Replacements in an antibody Fv against a cupin domain protein

The target is a cupin domain-containing protein from Pseudomonadota.

Target sequence: MDSEGMTVAVAKKDQARYVEGRRAFFKYRDLGVTDATHRRIRAQITEAETGMSKPTGWHVHKCEAQFVYMLNGWVDLEFADRKVRLSAGDSILIPGGTPHNETGTSDTFELLEISLPADMGTEPCAPPAGH

Starting Fv: VH: DVQLQESGPSLVKPSQTLSLTCSVTGDSMRNGIFSWIRKFPGNRLEYMGYVLNTGSTKYNPSLKSRISITRDTSKNQYYLDLNSVTTEDTATYYCANSGGAYWGQGTLVTVSA VL: DIVLTQSPATLSVTPGNSVSLSCRASQSVGSFVHWYQQKSHESPRLLIKYVWLRHSGIPSRFRGRGRGTRFRLSINSVETEDFGMYFCQQNNEFPYTFGGGTKLEIK

The two are predicted to dock like this:
Amino acid sequence: MDSEGMTVAVAKKDQARYVEGRRAFFKYRDLGVTDATHRRIRAQITEAETGMSKPTGWHVHKCEAQFVYMLNGWVDLEFADRKVRLSAGDSILIPGGTPHNETGTSDTFELLEISLPADMGTEPCAPPAGH
Amino acid sequence: DVQLQESGPSLVKPSQTLSLTCSVTGDSMRNGIFSWIRKFPGNRLEYMGYVLNTGSTKYNPSLKSRISITRDTSKNQYYLDLNSVTTEDTATYYCANSGGAYWGQGTLVTVSA
Amino acid sequence: DIVLTQSPATLSVTPGNSVSLSCRASQSVGSFVHWYQQKSHESPRLLIKYVWLRHSGIPSRFRGRGRGTRFRLSINSVETEDFGMYFCQQNNEFPYTFGGGTKLEIK
């Protein structure tokens, strides 16, 4: 994969830039990657002070891939064939089109999210049988 | 590494059900989106619908009362049933998965009395 | 349904020259546009995902750009194997739809 006009982006934590995101009760810290890659890649920090109150519901993402790395706290995920808890230091790659459901979080958490492309779509789907 | 192959009849009479099979090799049915797309004479492509690895489906509204897409993960196959066909359903039918990364070779189905 | 309009319908080019194919959506589709090539008697071949992301094995002479309602596929230094039909496709809103195609042919 060639650079195709990408630039170096540096995001200093003491100069944090927060942006609007999918959940109003979370904070999203922009890392400058969307602009630097001309929307090929998004990288952002999701920060929570109160956690999620209910599961997100079963869905798929319209993307190539989504990658998540937990910085602190935990997130529970459910897939057709497994349940997974991600705690600090854990990561997951979720390919586009993979049904899943975020079922819980700690009250506080912080994670890095990366998506290809930067515009990641979401489409709800029915729960799998027995879920 | 994934390969798809359509199989089924090439000739179907009006009012009958068109039934096609897509055989998948090189991947598990547990992961991916499994689609049917058709190409009419004159190069018009129509996205018919899909089944997810969970069994969840979505159908083009123009077809929803006539279409069924199902899967059999033990055989690595998924299926198209299109009920009550007319001559306007004559097309080349493709199965495809992984967002269009893999396509079968296509099978021409003619609907004729 | 979202209508994708491709232009021109036919594009004649001498090998070695560069071309640009247009795809316009009847409403915004964000970045959810994909490009396929289809040669005679073959299945569609995925070229570009999500406007810009080349599929595995696709030469770098194929490039995509656009956002919203206007998208383009560029082919730098067209080679003889590039002649055929090109389709754009959107998956922003179901039912997913395809453009009517552009035929790329030798001049």

The site spans strands and loops. The strands present the charged K62, E64 and E123. The loops add basic R39 and R40, acidic D119, the glycine pair G96 and G97, and prolines P99, P117 and P128. Target residues carry no prefix, while binder residues are marked H: for the heavy chain and L: for the light, numbered sequentially along each chain.

None of these binders has been made or assayed, so all structures and outcomes are computed predictions.

1. The first variant makes the replacements H:N53->Y in CDR-H2 and H:G99->F in CDR-H3. In the starting design, H:N53 rests on P99 and H:G99 has no steady contact with the target. The pair is predicted to improve binding. H:Y53 lies against A80, H:F99 covers K62, G96 and G97, and H:N31 gains a contact with T98. A ring plausibly suits the exposed glycine backbone and the aliphatic part of the lysine, although neither replacement is tried alone. Both carry forward.

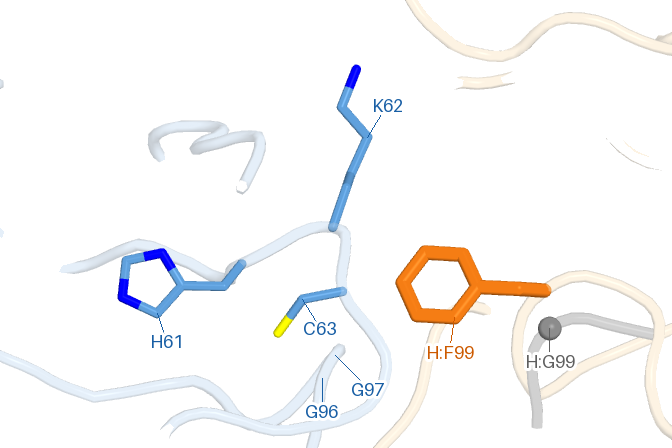
H:G99->F beside target K62, G96 and G97, with old side chains in gray, new ones in orange and target residues in blue. Only one of the repeated predictions is pictured each time, with dashes for its possible hydrogen bonds; only those that persist from model to model count as bonds in the text.

2. This variant combines H:Y50->N and H:Y53->V in CDR-H2 with L:L53->I and L:R54->S in CDR-L2. H:Y53 sits against A80 and L:L53 against E64, while H:Y50 only grazes E123 and L:R54 grazes D2. Relative to the best design so far, the set is predicted to impair binding severely. No reliable bound arrangement emerges, so there are no new contacts to read. Shrinking two tyrosines in one loop may remove support, but the light-chain replacements could equally be responsible. None is kept.

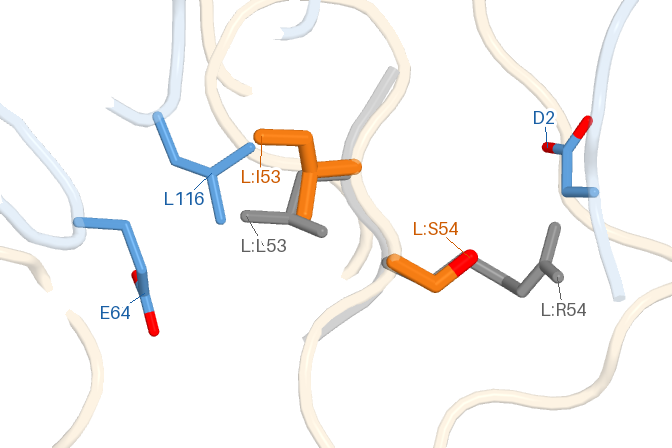
L:L53->I and L:R54->S, overlaid on the earlier design's pose, with target D2, E64 and L116.

3. Next come H:G32->S in CDR-H1 and H:Y50->W. H:G32 forms a main-chain hydrogen bond with the backbone of G97, and H:Y50 brushes E123. Predicted binding stays about the same. H:W50 leans more fully on E123, while H:S32 loses the hydrogen bond and hardly reaches G97. A gain may offset a loss, or both may matter little. The best design so far stands.

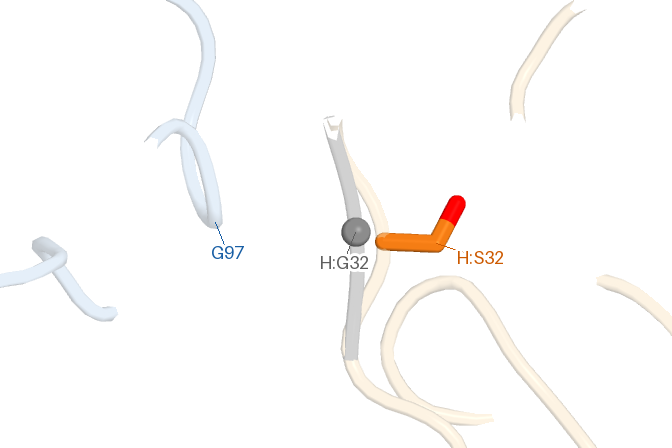
H:G32->S next to target G97.

4. L:G30->K in CDR-L1 is paired with L:Y96->Q in CDR-L3. Both old residues make only glancing contact, L:G30 with D119 and L:Y96 with K62 and E123. The variant is predicted to leave binding essentially unchanged. L:K30 settles against D119, and L:Q96 has no lasting contact. Elsewhere, L:F32 gains packing with K62 and L:Y50 with E64, while H:N31 leaves T98. A lysine near an aspartate should be favorable, but losing the tyrosine may cancel that. The pair is not adopted.

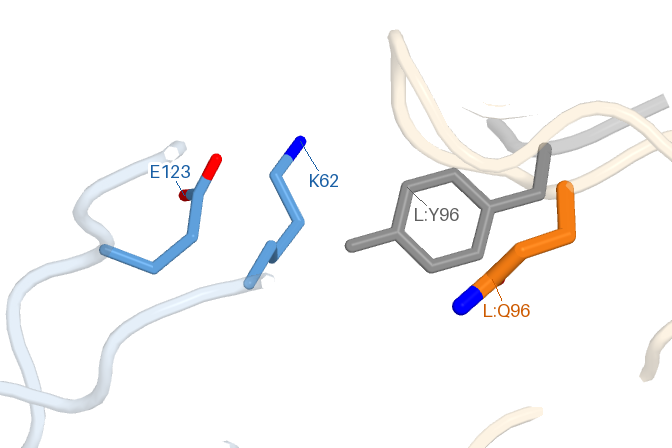
L:Y96->Q with target K62 and E123.

5. Two replacements fall in CDR-L1, L:G30->D and L:F32->W. L:G30 sits at the edge of D119, and L:F32 lies across D119, M120 and G121. Together they are predicted to impair binding greatly, and the complex cannot be modelled with confidence. The new carboxylate may repel D119, and the larger indole may not fit where the phenyl ring does. Both are discarded.

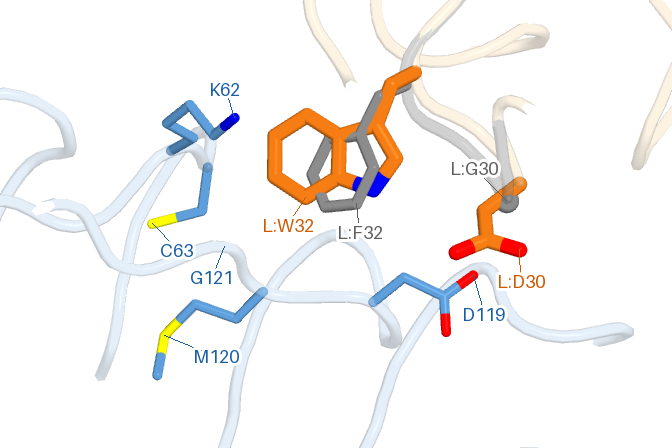
L:F32->W and L:G30->D near target K62, D119, M120 and G121.

6. Here L:F32->Y accompanies L:Y50->R in CDR-L2. L:F32 covers D119 through G121. L:Y50 nestles against K62, C63 and P117 and hydrogen-bonds to the C63 backbone. Binding is predicted to be strongly impaired, with no trustworthy placement of the Fv. Arginine would trade a ring for a positive charge beside K62, and the added hydroxyl at L:32 may be hard to accommodate, though both reasons are conjecture. The best design so far is unchanged.

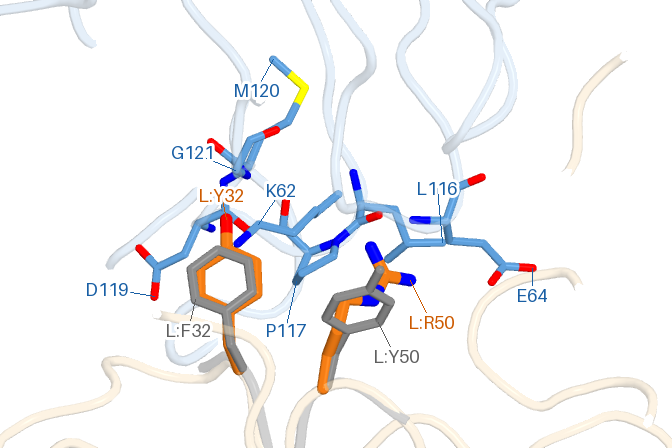
L:F32->Y and L:Y50->R, overlaid on the earlier design's pose, with target K62, E64, P117 and D119.

7. The replacements are L:K49->T in the framework and L:N91->G in CDR-L3. L:K49 forms a salt bridge with E64, and the backbone of L:N91 hydrogen-bonds to K62. This variant is predicted to impair binding sharply, and its bound geometry is too uncertain to interpret. Threonine cannot make the salt bridge. Glycine retains the backbone atoms but may loosen the loop that presents them to K62. Either could account for the result, and neither carries forward.

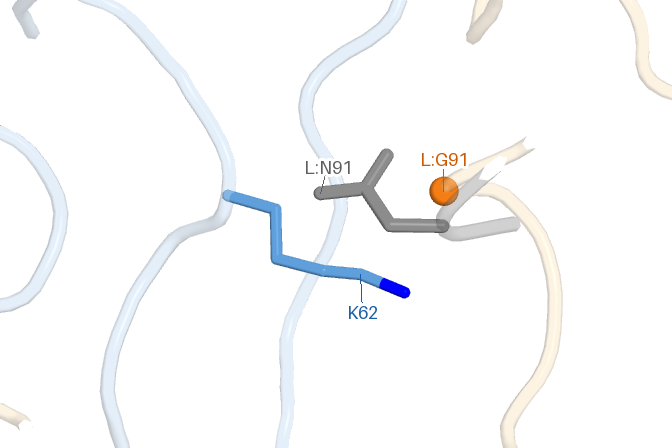
L:N91->G, overlaid on the earlier design's pose, beside target K62.

8. H:F99->V is tried with L:S31->Y in CDR-L1. H:F99 contacts K62, G96 and G97, while L:S31 sits against D119 and hydrogen-bonds to it through both backbone and side chain. The prediction is a large impairment of binding, without a dependable model of the complex. Tyrosine is probably too long to reproduce the serine's close hydrogen bonding, and valine offers less surface than phenylalanine. The variant is dropped.

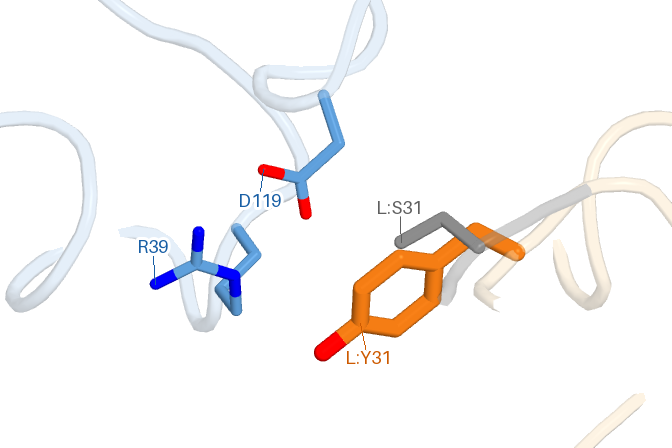
L:S31->Y with target R39 and D119.

9. This variant joins H:N31->G in CDR-H1 to L:G30->K. H:N31 rests on T98, and L:G30 just reaches D119. The combination is predicted to improve binding. H:G31 lightly touches G97, T98 and P99, and L:K30 has only marginal contact with D119, so the contacts do not explain the gain. Glycine may relax the loop, or lysine may attract D119 from a distance. Because variant 4 also carries the lysine, with no net change, the accompanying replacement seems to matter. This becomes the best design so far.

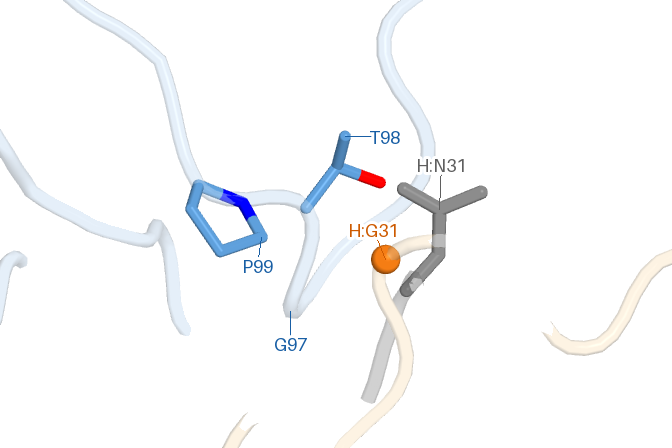
H:N31->G alongside target G97, T98 and P99.

10. Four replacements arrive together: H:I33->L in CDR-H1, H:S98->R in CDR-H3, and L:V51->A and L:W52->Q in CDR-L2. H:I33 touches G97, L:W52 lies against R40 and L116, and the other two have no steady target contact. Binding is predicted to improve. L:Q52 stays against R40 and adds a hydrogen bond to the H38 backbone, whereas H:L33, H:R98 and L:A51 make no persistent contact. Elsewhere, H:Y50 hydrogen-bonds to E123, H:L52 meets V60, and L:K49 takes over packing against E64 from L:L53. Glutamine may suit this polar edge better than tryptophan, but the credit cannot be divided. All four enter the best design so far.

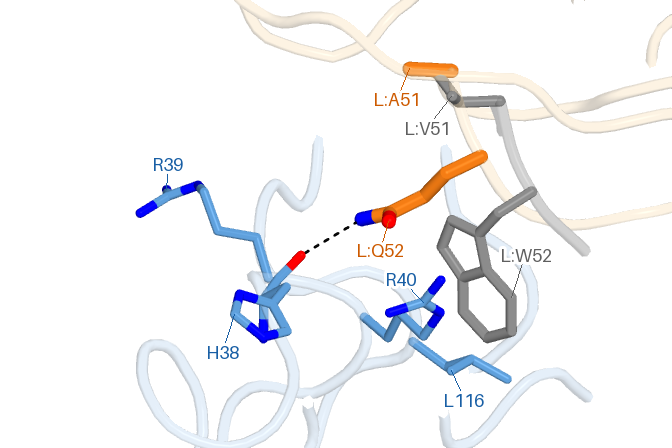
L:W52->Q and L:V51->A near target H38, R39, R40 and L116.

11. The next set is H:G32->Y, H:F99->T, L:F32->M and L:Y50->W. H:G32 bonds to the G97 backbone, H:F99 covers K62, G96 and G97, and L:F32 spans D119 through G121. L:Y50 contacts K62, C63, E64 and P117, with its hydrogen bond to C63. The set is predicted to impair binding. H:Y32 and H:T99 hold no steady contact, and L:M32 loses G121. L:W50 keeps the same neighbors but hydrogen-bonds to E64 instead. Contacts with V60 from H:L52 and with P117 from L:L53 also go. H:R98 now reaches C63 and G96, and H:K58 leans on E123, but these gains apparently fail to offset the losses. Nothing is retained.

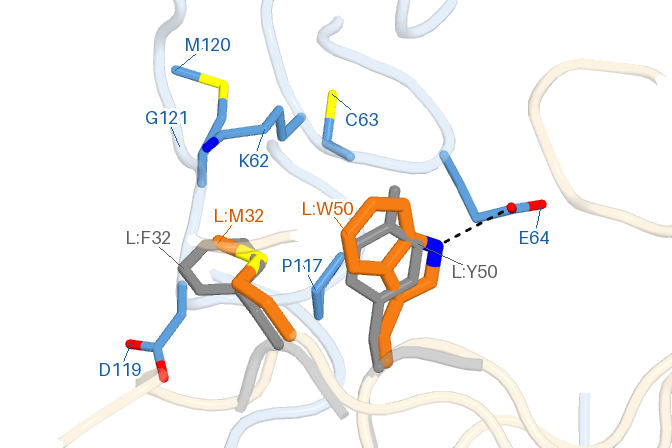
L:Y50->W and L:F32->M among target K62, C63, E64, P117 and D119 through G121.

12. This variant carries H:K58->N in CDR-H2, H:F99->N, L:S31->H and L:Y50->M. H:K58 skims E123, H:F99 lies over K62 and the glycine pair, L:S31 hydrogen-bonds to D119, and L:Y50 contacts K62 through E64 and P117. Little change in binding is predicted. H:N58 still skims E123, H:N99 grazes C63, L:H31 rests against R39 and D119, and L:M50 shifts to D119. H:G32 gains a backbone hydrogen bond with G96, while light-chain packing with R40, E64 and M120 is lost. The contacts do not readily explain this tolerance, which suggests that H:F99, L:S31 and L:Y50 are replaceable in some combinations. The best design so far stays.

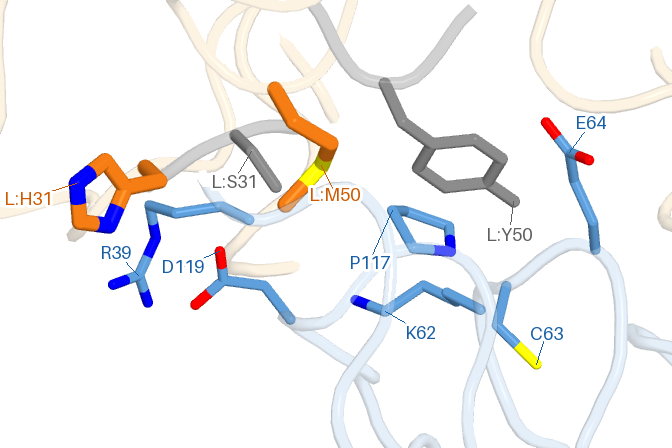
L:Y50->M and L:S31->H with target R39, K62, C63, E64, P117 and D119.

13. H:G31->M is combined with H:F99->V. H:G31 faintly touches G97, and H:F99 sits on K62, G96 and G97. These two are predicted to impair binding. H:M31 only brushes the glycine pair and H:V99 has no steady contact, although H:R98 gains a hydrogen bond to the G96 backbone. Lost ring packing is a plausible cause. Given the tolerated asparagine in variant 12, beta branching at H:99 or the bulk of H:M31 may also contribute. Neither is kept.

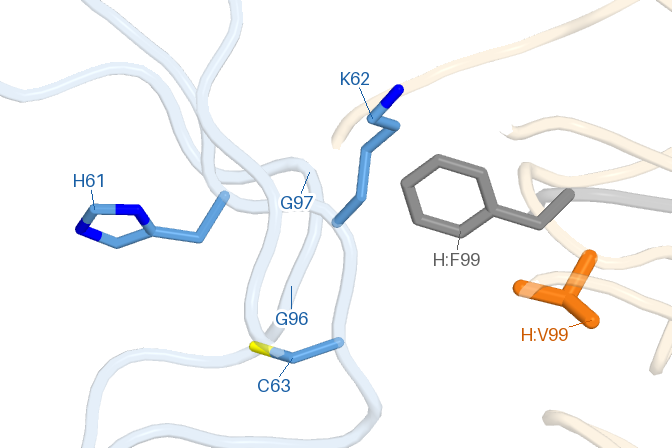
H:F99->V beside target K62, C63, G96 and G97.

14. The replacements are H:G31->N, L:K30->S, L:F32->Y and L:Q52->W. H:G31 grazes G97, L:K30 grazes D119, L:F32 covers D119 through G121, and L:Q52 engages R40 and the H38 backbone. The variant is predicted to impair binding by a wide margin. H:N31 still grazes G97, and L:W52 lies against M1, R40 and L116. New hydrogen bonds link L:S30 to D119, L:Y32 to the D119 and M120 backbone, and L:Y50 to the K62 and E64 backbone. However, L:S31 loses its hydrogen bonds and packing with D119, and the H38 bond disappears. The new polar contacts may not repay those losses and the cost of shedding water. The variant is set aside.

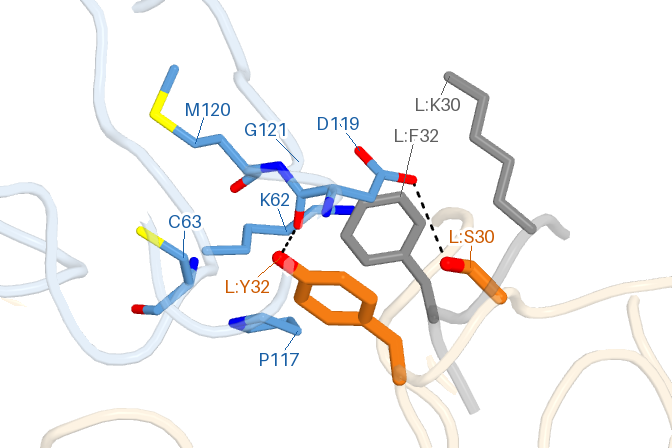
L:F32->Y and L:K30->S near target K62, P117, D119 and M120.

The best design overall is variant 10, which is predicted to bind far better than the start, with moderate confidence in its modelled interface. It carries H:N31->G, H:I33->L, H:N53->Y, H:S98->R, H:G99->F, L:G30->K, L:V51->A and L:W52->Q.

Final Fv: VH: DVQLQESGPSLVKPSQTLSLTCSVTGDSMRGGLFSWIRKFPGNRLEYMGYVLYTGSTKYNPSLKSRISITRDTSKNQYYLDLNSVTTEDTATYYCANRFGAYWGQGTLVTVSA VL: DIVLTQSPATLSVTPGNSVSLSCRASQSVKSFVHWYQQKSHESPRLLIKYAQLRHSGIPSRFRGRGRGTRFRLSINSVETEDFGMYFCQQNNEFPYTFGGGTKLEIK

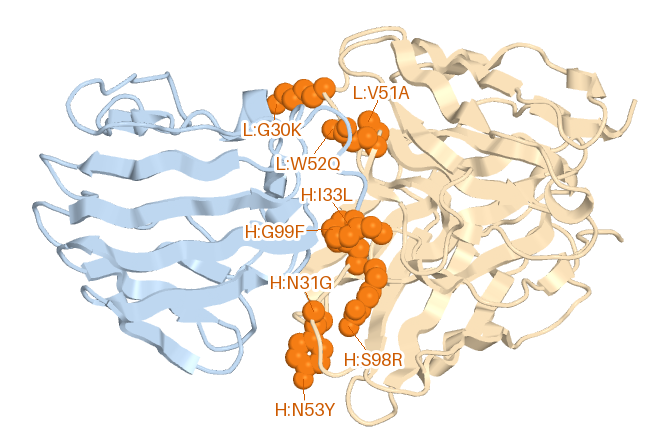
The whole final complex, with the target in pale blue, the binder in pale orange and side chains that differ from the start as orange spheres.

On the light chain, the predictions favor a small hydrogen-bonding residue at L:31 for D119, phenylalanine at L:32 over D119 through G121, and lysine at L:49 opposite E64. They also favor tyrosine at L:50 against K62 through E64 and P117, glutamine at L:52 for the H38 backbone, and a CDR-L3 that offers the L:N91 and L:N92 backbone to K62. On the heavy chain, they favor phenylalanine at H:99 over K62, G96 and G97, with glycines at H:31 and H:32 nearby. Tyrosines H:Y50 and L:Y96 hydrogen-bond to E123, though earlier variants replace each with little net effect.

The predictions disfavor combinations with valine or threonine at H:99, an acid at L:30, tyrosine at L:31, arginine at L:50, loss of the L:49 charge, or tryptophan, tyrosine or methionine at L:32. Every variant changes several positions, so these preferences are inferred from combinations, and extra hydrogen bonds alone do not ensure better predicted binding.